# Substitutions in a minibinder against a Marivivens MarR family regulator

The target is a MarR family winged helix-turn-helix transcriptional regulator from Marivivens.

Target sequence: MASPSVGELMTRFGMAAQLFQTRLEAGLAPYGLTIPQMSVLSHLVALAKPLRVTEIARAVEVGQPAVTKMLTKFENAGWVGFITSAEDRRSKAVVATDNGRKLLAEVQQSIFPTLGGFFSEWKSEDLANFSEYLKKVIQLMDDRPQTNI

Starting binder sequence: SQEERDKMMESIADTLVKAKRKLKRLEEQLEEMDEDDPNYEDLKAEIFFVEGLIIIAKNILILFGGPFLEKVPERLAQ

Backbone model:
């Protein structure tokens, strides 16, 4: 077997990443969630504090009108609630409810085995080698000038 | 442990920032390159690779690293 070119390797990694995202989308579909919706819910639950719509939109890199639609859906489902500030009644913040936290936990538990299953047949040595190769790839994303050893 | 997971999520967020910056530079380079350039296809492959890294890192943060999501746009704006 001939060694793959660097270009072929890069292309295969990108394809694998796309398939990984497709698997995540499929895992979310039974819950009626898209990836952007999961991002909004995950963000609210993890921070456990009131967030404004503008803050959410920035964090998940989704337009504010789309976030507003998502939050309306979430409120109707009982996953989030809106809070009005006593000092600024025009300002609304969003919090996750107990049901929103339960949904996130259920989604995570459902998806965990699928994601871990990609590597379930791998030997520990192969996982360690793959991790080291990924570290080298991550270093290539560094903007700093090359440092010779 | 929770401390180990937080360190991992922070590292992934840092990687995501770096990857997005790299992607922007690569896309600018491609826009200035002739389609006949012998390196054109290699550059496209590198872009696809970096996009894949972004997808993976972002999805992991969405699933498990919610507090670190807001760091990415904040740092990219600097």
């Amino acid at each position: 077997m001939a060694s793959p070119s660097v270009g072929e390797l890069m292309t295969r990694f990108g394809m694998a990443a796309q398939l990984f995202q497709t698997r995540l989308e499929a895992g979310l579909a039974p819950y009626g969630l898209t990836i952007p919706q999961m991002s909004v819910l995950s963000h609210l639950v993890a921070l456990a504090k009131p967030l404004r719509v503008t803050e959410i939109a920035r964090a998940v890199e989704v337009g504010q009108p789309a976030v507003t639609k998502m939050l309306t859906k979430f409120e109707n489902a009982g996953w989030v609630g809106f809070i009005t500030s006593a000092e600024d009644r025009r300002s609304k913040a969003v919090v996750a409810t107990d049901n929103g936290r339960k949904l996130l936990a259920e989604v995570q538990q459902s998806i965990f085995p699928t994601l871990g299953g990609f590597f379930s047949e791998w030997k520990s040595e192969d996982l360690a080698n793959f991790s080291e190769y990924l570290k080298k790839v991550i270093q290539l994303m560094d903007d700093r000038p090359q440092t010779n050893i | 442990s929770q401390e180990e997971r937080d360190k991992m999520m922070e590292s992934i967020a840092d990687t995501l920032v770096k990857a997005k910056r790299k992607l922007k530079r690569l896309e600018e380079q491609l826009e200035e390159m002739d389609e006949d350039d012998p390196n054109y296809e290699d550059l496209k492959a590198e872009i696809f690779f970096v996009e894949g890294l972004i997808i993976i890192a972002k999805n992991i943060l969405i699933l498990f690293g919610g507090p670190f999501l807001e760091k990415v746009p904040e740092r990219l704006a600097q």

All structures and changes in binding described here are computational predictions, with no measurement to confirm them.

## Phe49 to Glu and Leu76 to Lys

With binder Phe49 changed to Glu and Leu76 to Lys, the modelled interface deteriorates sharply, and the variant cannot be placed reliably on the target. Phe49, in helix 2, had rested on target Met10, Phe13 and Val137, while Leu76, in helix 3, had no lasting contact. A charge on that hydrophobic patch is a likely cause, though Lys76 may contribute.

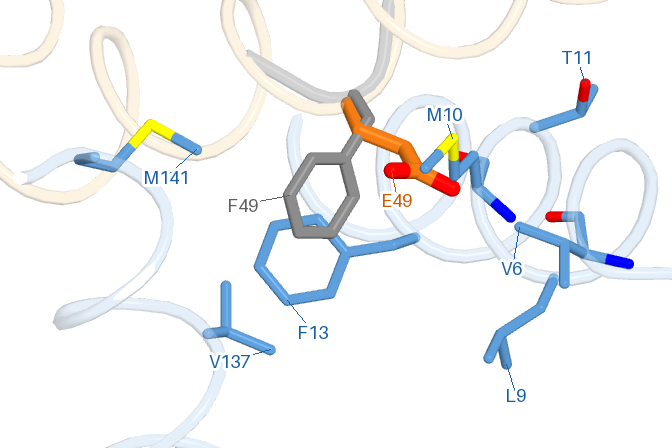
Phe49 to Glu, overlaid on the earlier pose, with the old side chain gray, the new one orange and target residues, including Met10, Phe13 and Val137, blue. These views use one predicted model apiece and draw its polar contacts as dashes; the text goes by what most predictions agree on, which may be fewer bonds.

## Ala19 to Val and Glu70 to Pro

Predicted affinity holds steady when Ala19 becomes Val and Glu70 becomes Pro. Position 19, in helix 1, only grazes target Met141 with either side chain. In helix 3, Pro70 gives up the glutamate's contacts with target His43 and Leu47, suggesting that these are dispensable here. Neither substitution is kept.

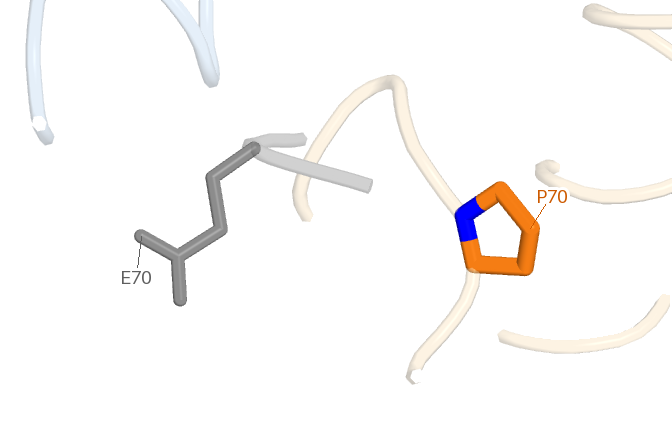
Glu70 to Pro, with the old binder overlaid on the new pose and no target residue near enough to draw.

## Pro67 to Ala

Replacing Pro67 with Ala raises predicted affinity substantially. The proline, early in helix 3, lay against target Ala46, whereas alanine just brushes Ala46 and Leu47. Binder Leu69, Glu70 and Pro73 gain contacts with target Ser39, Ala59 and Glu61, respectively, although helix 1 loses some packing. Removing the rigid ring may let helix 3 settle more favorably. This variant becomes the parent sequence.

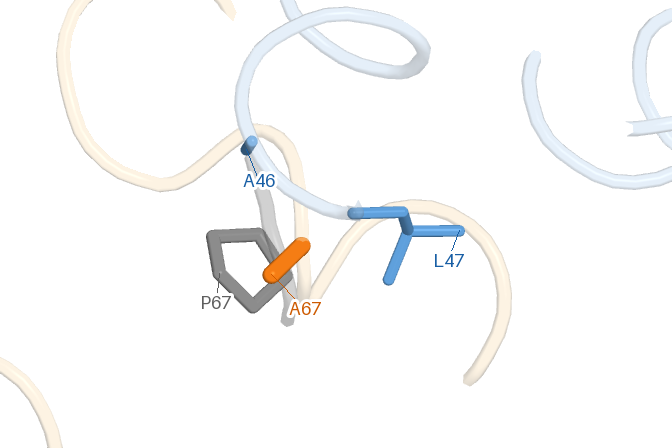
Pro67 to Ala beside target Ala46 and Leu47.

## Ala45 to Lys

Ala45 to Lys leaves the modelled interface about as good as before. Both side chains touch target Gly7 from helix 2, and the lysine finds no new partner, perhaps because its charged end remains in solvent. The parent sequence stays.

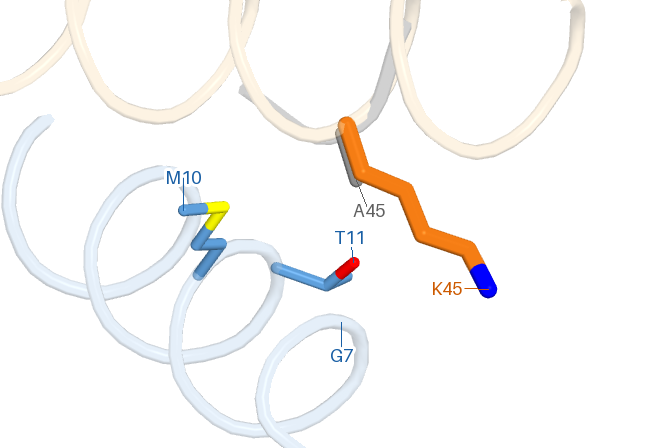
Ala45 to Lys near target Gly7, Met10 and Thr11.

## Phe49 to Trp and Ile55 to Met

Predicted affinity falls for the variant combining Phe49 to Trp with Ile55 to Met, both in helix 2. Trp49 keeps the phenylalanine's partners and adds target Met141, while Met55 retains target Ala17, Gln18 and Gln21. Binder Ala45 and Leu69 lose their contacts. The larger ring or the more flexible methionine could disturb the fit, and both are discarded.

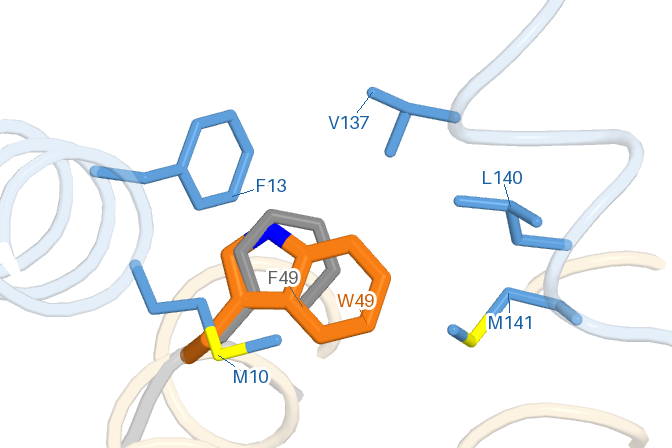
Phe49 to Trp among target Met10, Phe13, Val137 and Met141.

## Ile55 to Tyr

When Ile55 alone becomes Tyr, the modelled interface deteriorates severely. Isoleucine fitted against target Ala17, Gln18 and Gln21, but tyrosine keeps only Gln21. The site seems too shallow for an aromatic ring, and Ile55 is retained.

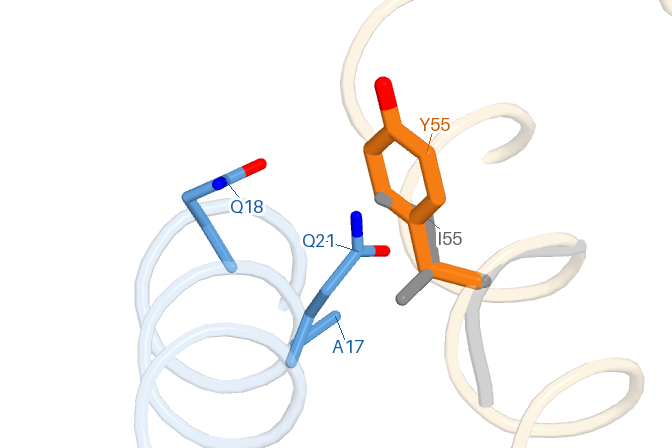
Ile55 to Tyr beside target Ala17, Gln18 and Gln21.

## Ile56 to Leu and Leu61 to Gln

Changing Ile56 to Leu and Leu61 to Gln in helix 2 brings a steep fall in predicted affinity. Leu56 keeps target Phe13 and Ala17 and adds Phe20, while binder position 61 still only skims target Ser42. Elsewhere, binder Asn59 loses its hydrogen bond to target Gln21, and binder Leu63 trades target Leu24 for Leu115. The contacts do not show which substitution is responsible, and neither is kept.

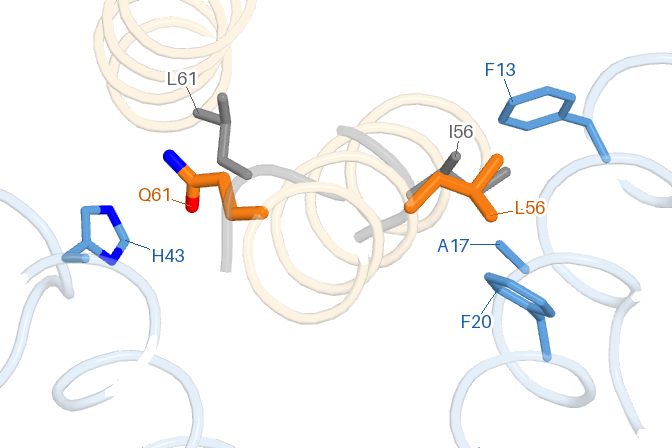
Ile56 to Leu and Leu61 to Gln, with target Phe13, Ala17, Phe20 and His43.

## Leu69 to Tyr

The modelled interface deteriorates with Leu69 to Tyr. This helix 3 position moves from target Ser39 to Ala59, and the backbone hydrogen bond between binder Gly66 and target His43 disappears, as does the bond from binder Asn59 to target Gln21. The bulky ring may displace the helix, so leucine stays.

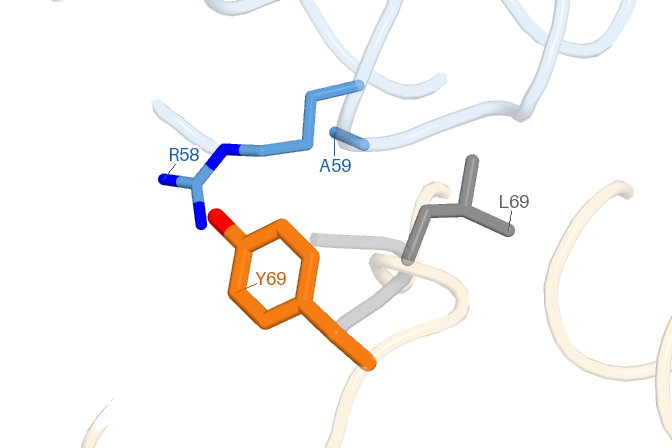
Leu69 to Tyr near target Arg58 and Ala59, with the old binder overlaid on the new pose.

## Met8 to Arg

Met8 to Arg makes no appreciable difference to predicted affinity. Neither side chain makes sustained contact with the target from this part of helix 1, which probably explains the tolerance. The substitution is not adopted.

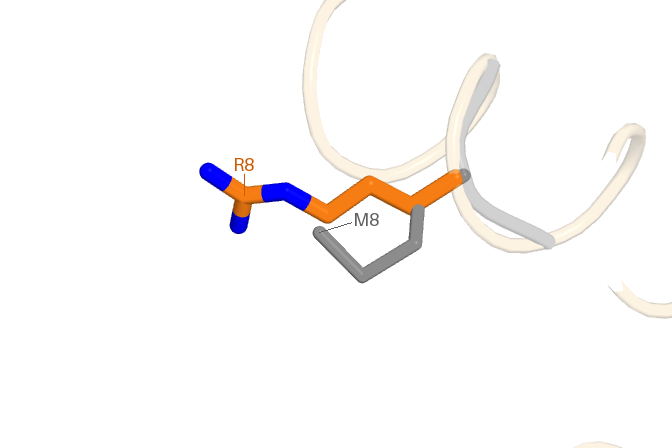
Met8 to Arg, with no target residue close enough to draw.

## Glu46 to Tyr and Leu63 to Phe

The modelled interface improves when Glu46 becomes Tyr and Leu63 becomes Phe. Within helix 2, Tyr46 lies against target Met10, which the glutamate hardly reached. Phe63 preserves the leucine's contacts with target Leu24 and Ile111 and its backbone hydrogen bond to Gln108, and extends to Leu28, Met38 and Val107. Fuller occupation of this hydrophobic pocket is a plausible benefit, but either substitution could account for the gain. Both enter the parent sequence.

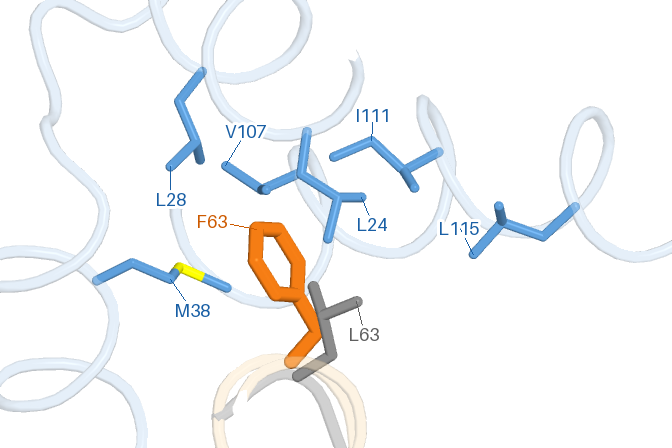
Leu63 to Phe among target Leu24, Leu28, Met38, Val107, Ile111 and Leu115.

## Leu53 to Met and Phe64 to Tyr

Predicted affinity is essentially unchanged by Leu53 to Met together with Phe64 to Tyr, both in helix 2. Position 53 exchanges target Met141 for Phe13 and Val137. Tyr64 stays against target Gln108 and Leu115, and replaces packing against Phe112 with hydrogen bonds to the backbone of Gln108 and Phe112. These may only repay the cost of taking a hydroxyl out of water. The parent sequence stands.

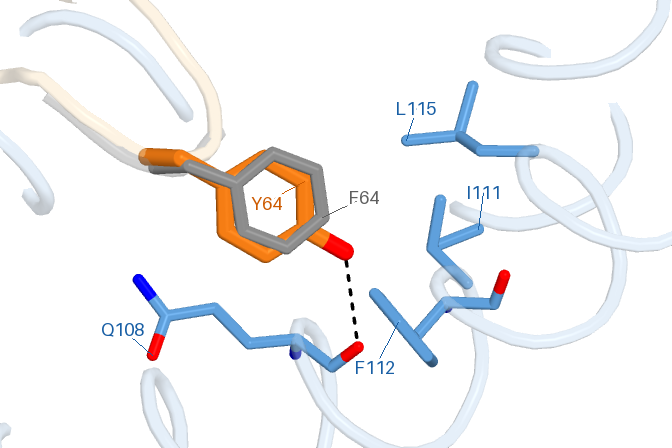
Phe64 to Tyr beside target Gln108, Ile111, Phe112 and Leu115.

## Glu70 to Lys

Reversing the charge with Glu70 to Lys lowers predicted affinity. The side chain leaves target His43 and Ala59 for Leu47, and binder Gly66 loses its backbone hydrogen bond to target His43. Since proline was tolerated in an earlier pair, a poorly suited lysine is a likelier explanation than the missing acid. Glu70 remains.

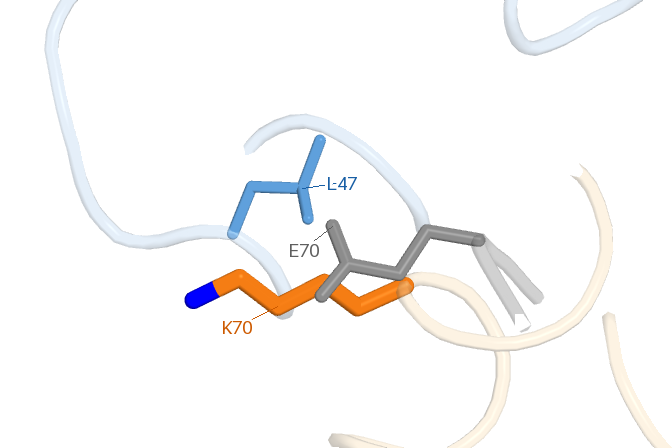
Glu70 to Lys near target Leu47, with the old binder overlaid on the new pose.

## Lys20 to Arg and Ala67 to Glu

Predicted affinity rises with Lys20 to Arg and Ala67 to Glu. In helix 1, Arg20 maintains the lysine's salt bridge to target Glu61. In helix 3, Glu67 reaches target Leu47 as well as Ala46, presumably through the nonpolar part of its longer side chain. Better charge pairing and broader packing are both possible reasons, and the pair is carried forward together.

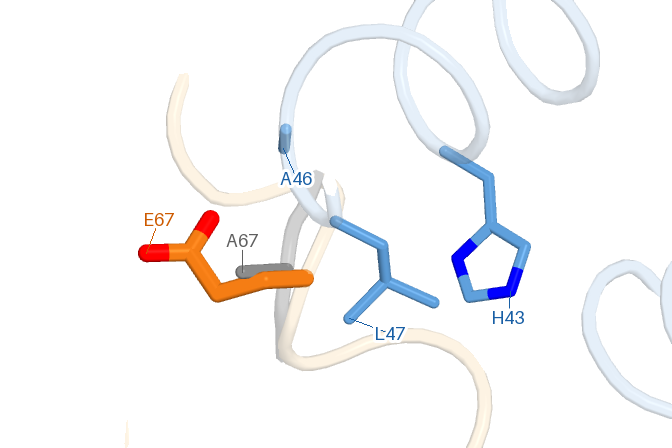
Ala67 to Glu beside target His43, Ala46 and Leu47.

## Ile62 to Leu

Ile62 to Leu makes the modelled interface deteriorate markedly. Both isomers, late in helix 2, touch target Met38 and Ser39 and form a backbone hydrogen bond to Ser42, so the contacts do not explain the loss. Leucine branches farther from the backbone, which may fit less well. The variant is dropped.

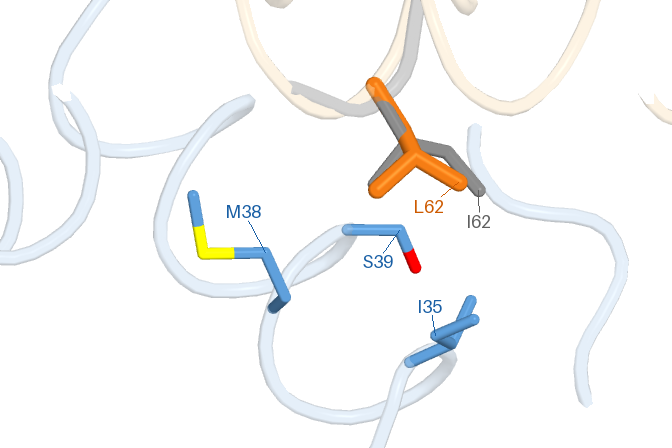
Ile62 to Leu near target Ile35, Met38 and Ser39.

## Leu76 to Val

Shortening Leu76 to Val lowers predicted affinity. Neither residue engages the target consistently, but binder Glu70 loses target Ala59 and binder Leu69 picks up target His43. Leu76 may help position helix 3 indirectly, and it is retained.

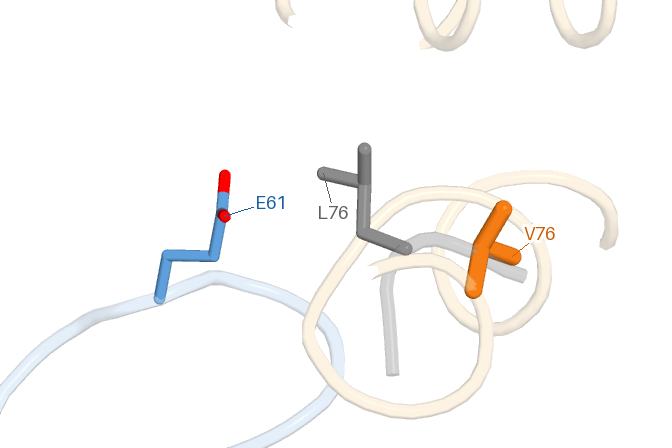
Leu76 to Val near target Glu61.

## Ile56 to Val

With Ile56 trimmed to Val, predicted affinity stays level. Valine no longer reaches target Phe13 but keeps Ala17 and Phe20, which apparently gives enough hydrophobic contact. The parent sequence keeps isoleucine.

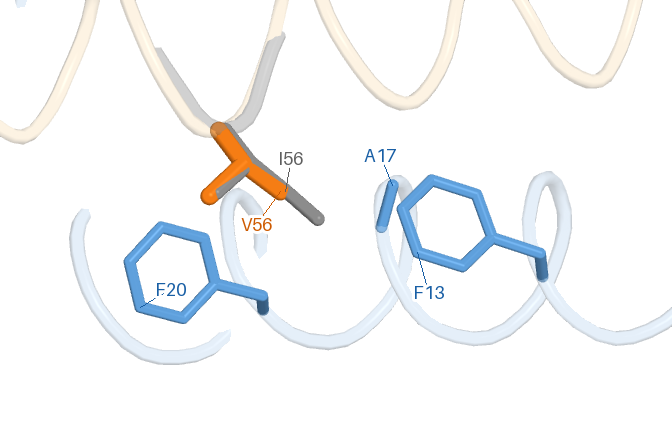
Ile56 to Val beside target Phe13, Ala17 and Phe20.

## Ile56 to Leu and Glu70 to Asp

The modelled interface neither improves nor deteriorates with Ile56 to Leu and Glu70 to Asp. Leu56 preserves contact with target Phe13, Ala17 and Phe20, and Asp70 with target His43 and Ala59. This tolerance points toward Gln61 as the cause of the earlier loss with Leu56, although the parent sequence has since changed. Neither substitution is adopted.

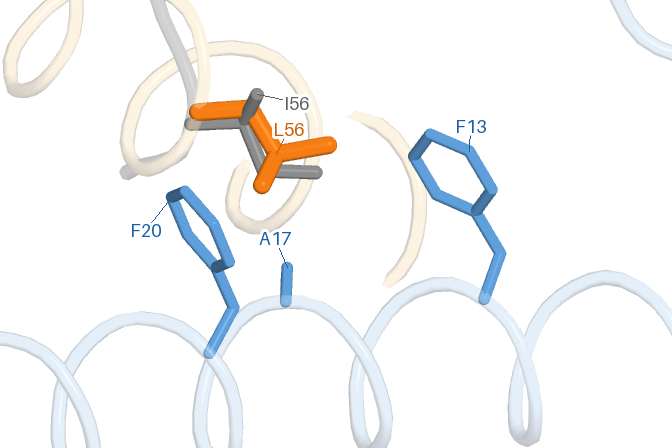
Ile56 to Leu beside target Phe13, Ala17 and Phe20.

## Ile62 to Thr

Ile62 to Thr leaves predicted affinity much the same. Threonine keeps target Met38 and Ser39 and the backbone hydrogen bond to Ser42, though the distant salt bridge from binder Arg25 to target Asp143 is lost. Unlike leucine, threonine shares isoleucine's branching at the beta carbon, so shape may matter more here than hydrophobicity. Ile62 stays.

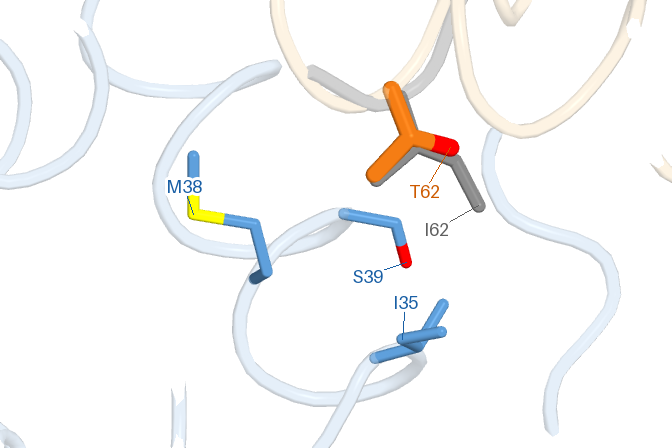
Ile62 to Thr near target Ile35, Met38 and Ser39.

## Asn59 to Val

Predicted affinity falls sharply with Asn59 to Val. The asparagine, in helix 2, hydrogen-bonded to target Gln21 and touched Leu24, whereas valine meets only Phe20. The binder shifts, and helix 1 loses contacts with target Ile138 and Met141 while gaining others at His43 and Ala46. The amide probably helps fix the binder's orientation, and the variant is set aside.

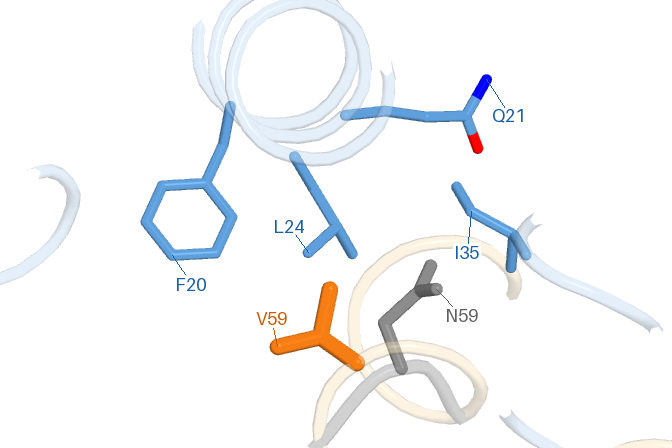
Asn59 to Val among target Phe20, Gln21, Leu24 and Ile35.

## What the predictions favor for this target

The best design is the variant that introduced Arg20 and Glu67, and it also carries Tyr46 and Phe63. Its interface is modelled with confidence, and its predicted affinity is far above that of the starting binder.

Final binder sequence: SQEERDKMMESIADTLVKARRKLKRLEEQLEEMDEDDPNYEDLKAYIFFVEGLIIIAKNILIFFGGEFLEKVPERLAQ

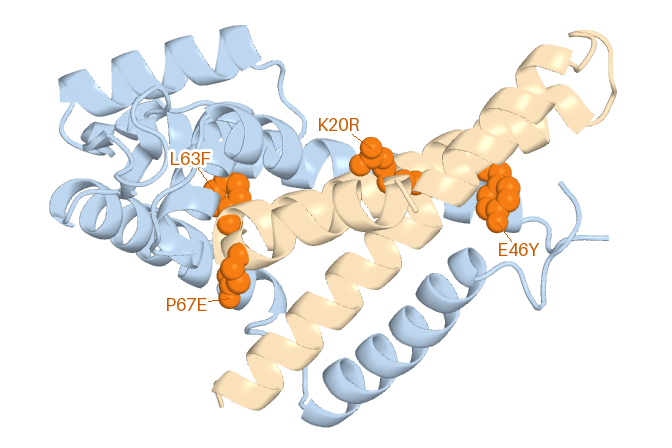
The final complex, with the target pale blue, the binder pale orange and side chains that differ from the start as orange spheres.

The predictions favor a largely hydrophobic helix 2. Binder Tyr46, Phe48 and Phe49 cover the target surface from Met10 to Gln18, while Phe63 fills the pocket around target Leu24 and Ile111, with Phe64 beside it. Binder position 55 suits isoleucine, position 56 accepts isoleucine, valine or leucine, and position 62 appears to need beta branching. Asn59 supplies a hydrogen bond to target Gln21.

Around this core, binder Arg20 and Lys58 pair with target Glu61, and binder Lys18 and Arg25 with target Asp142 and Asp143, although not all of these bridges appear essential. Helix 3 does best with alanine or glutamate at position 67 and leucine at 69 and 76.

The predictions argue against Tyr55, Val59, Leu62, Pro67, Tyr69, Lys70 and Val76 in the binder. Glu49, Trp49, Met55, Gln61 and Lys76 also warrant caution, though each appears only alongside another substitution.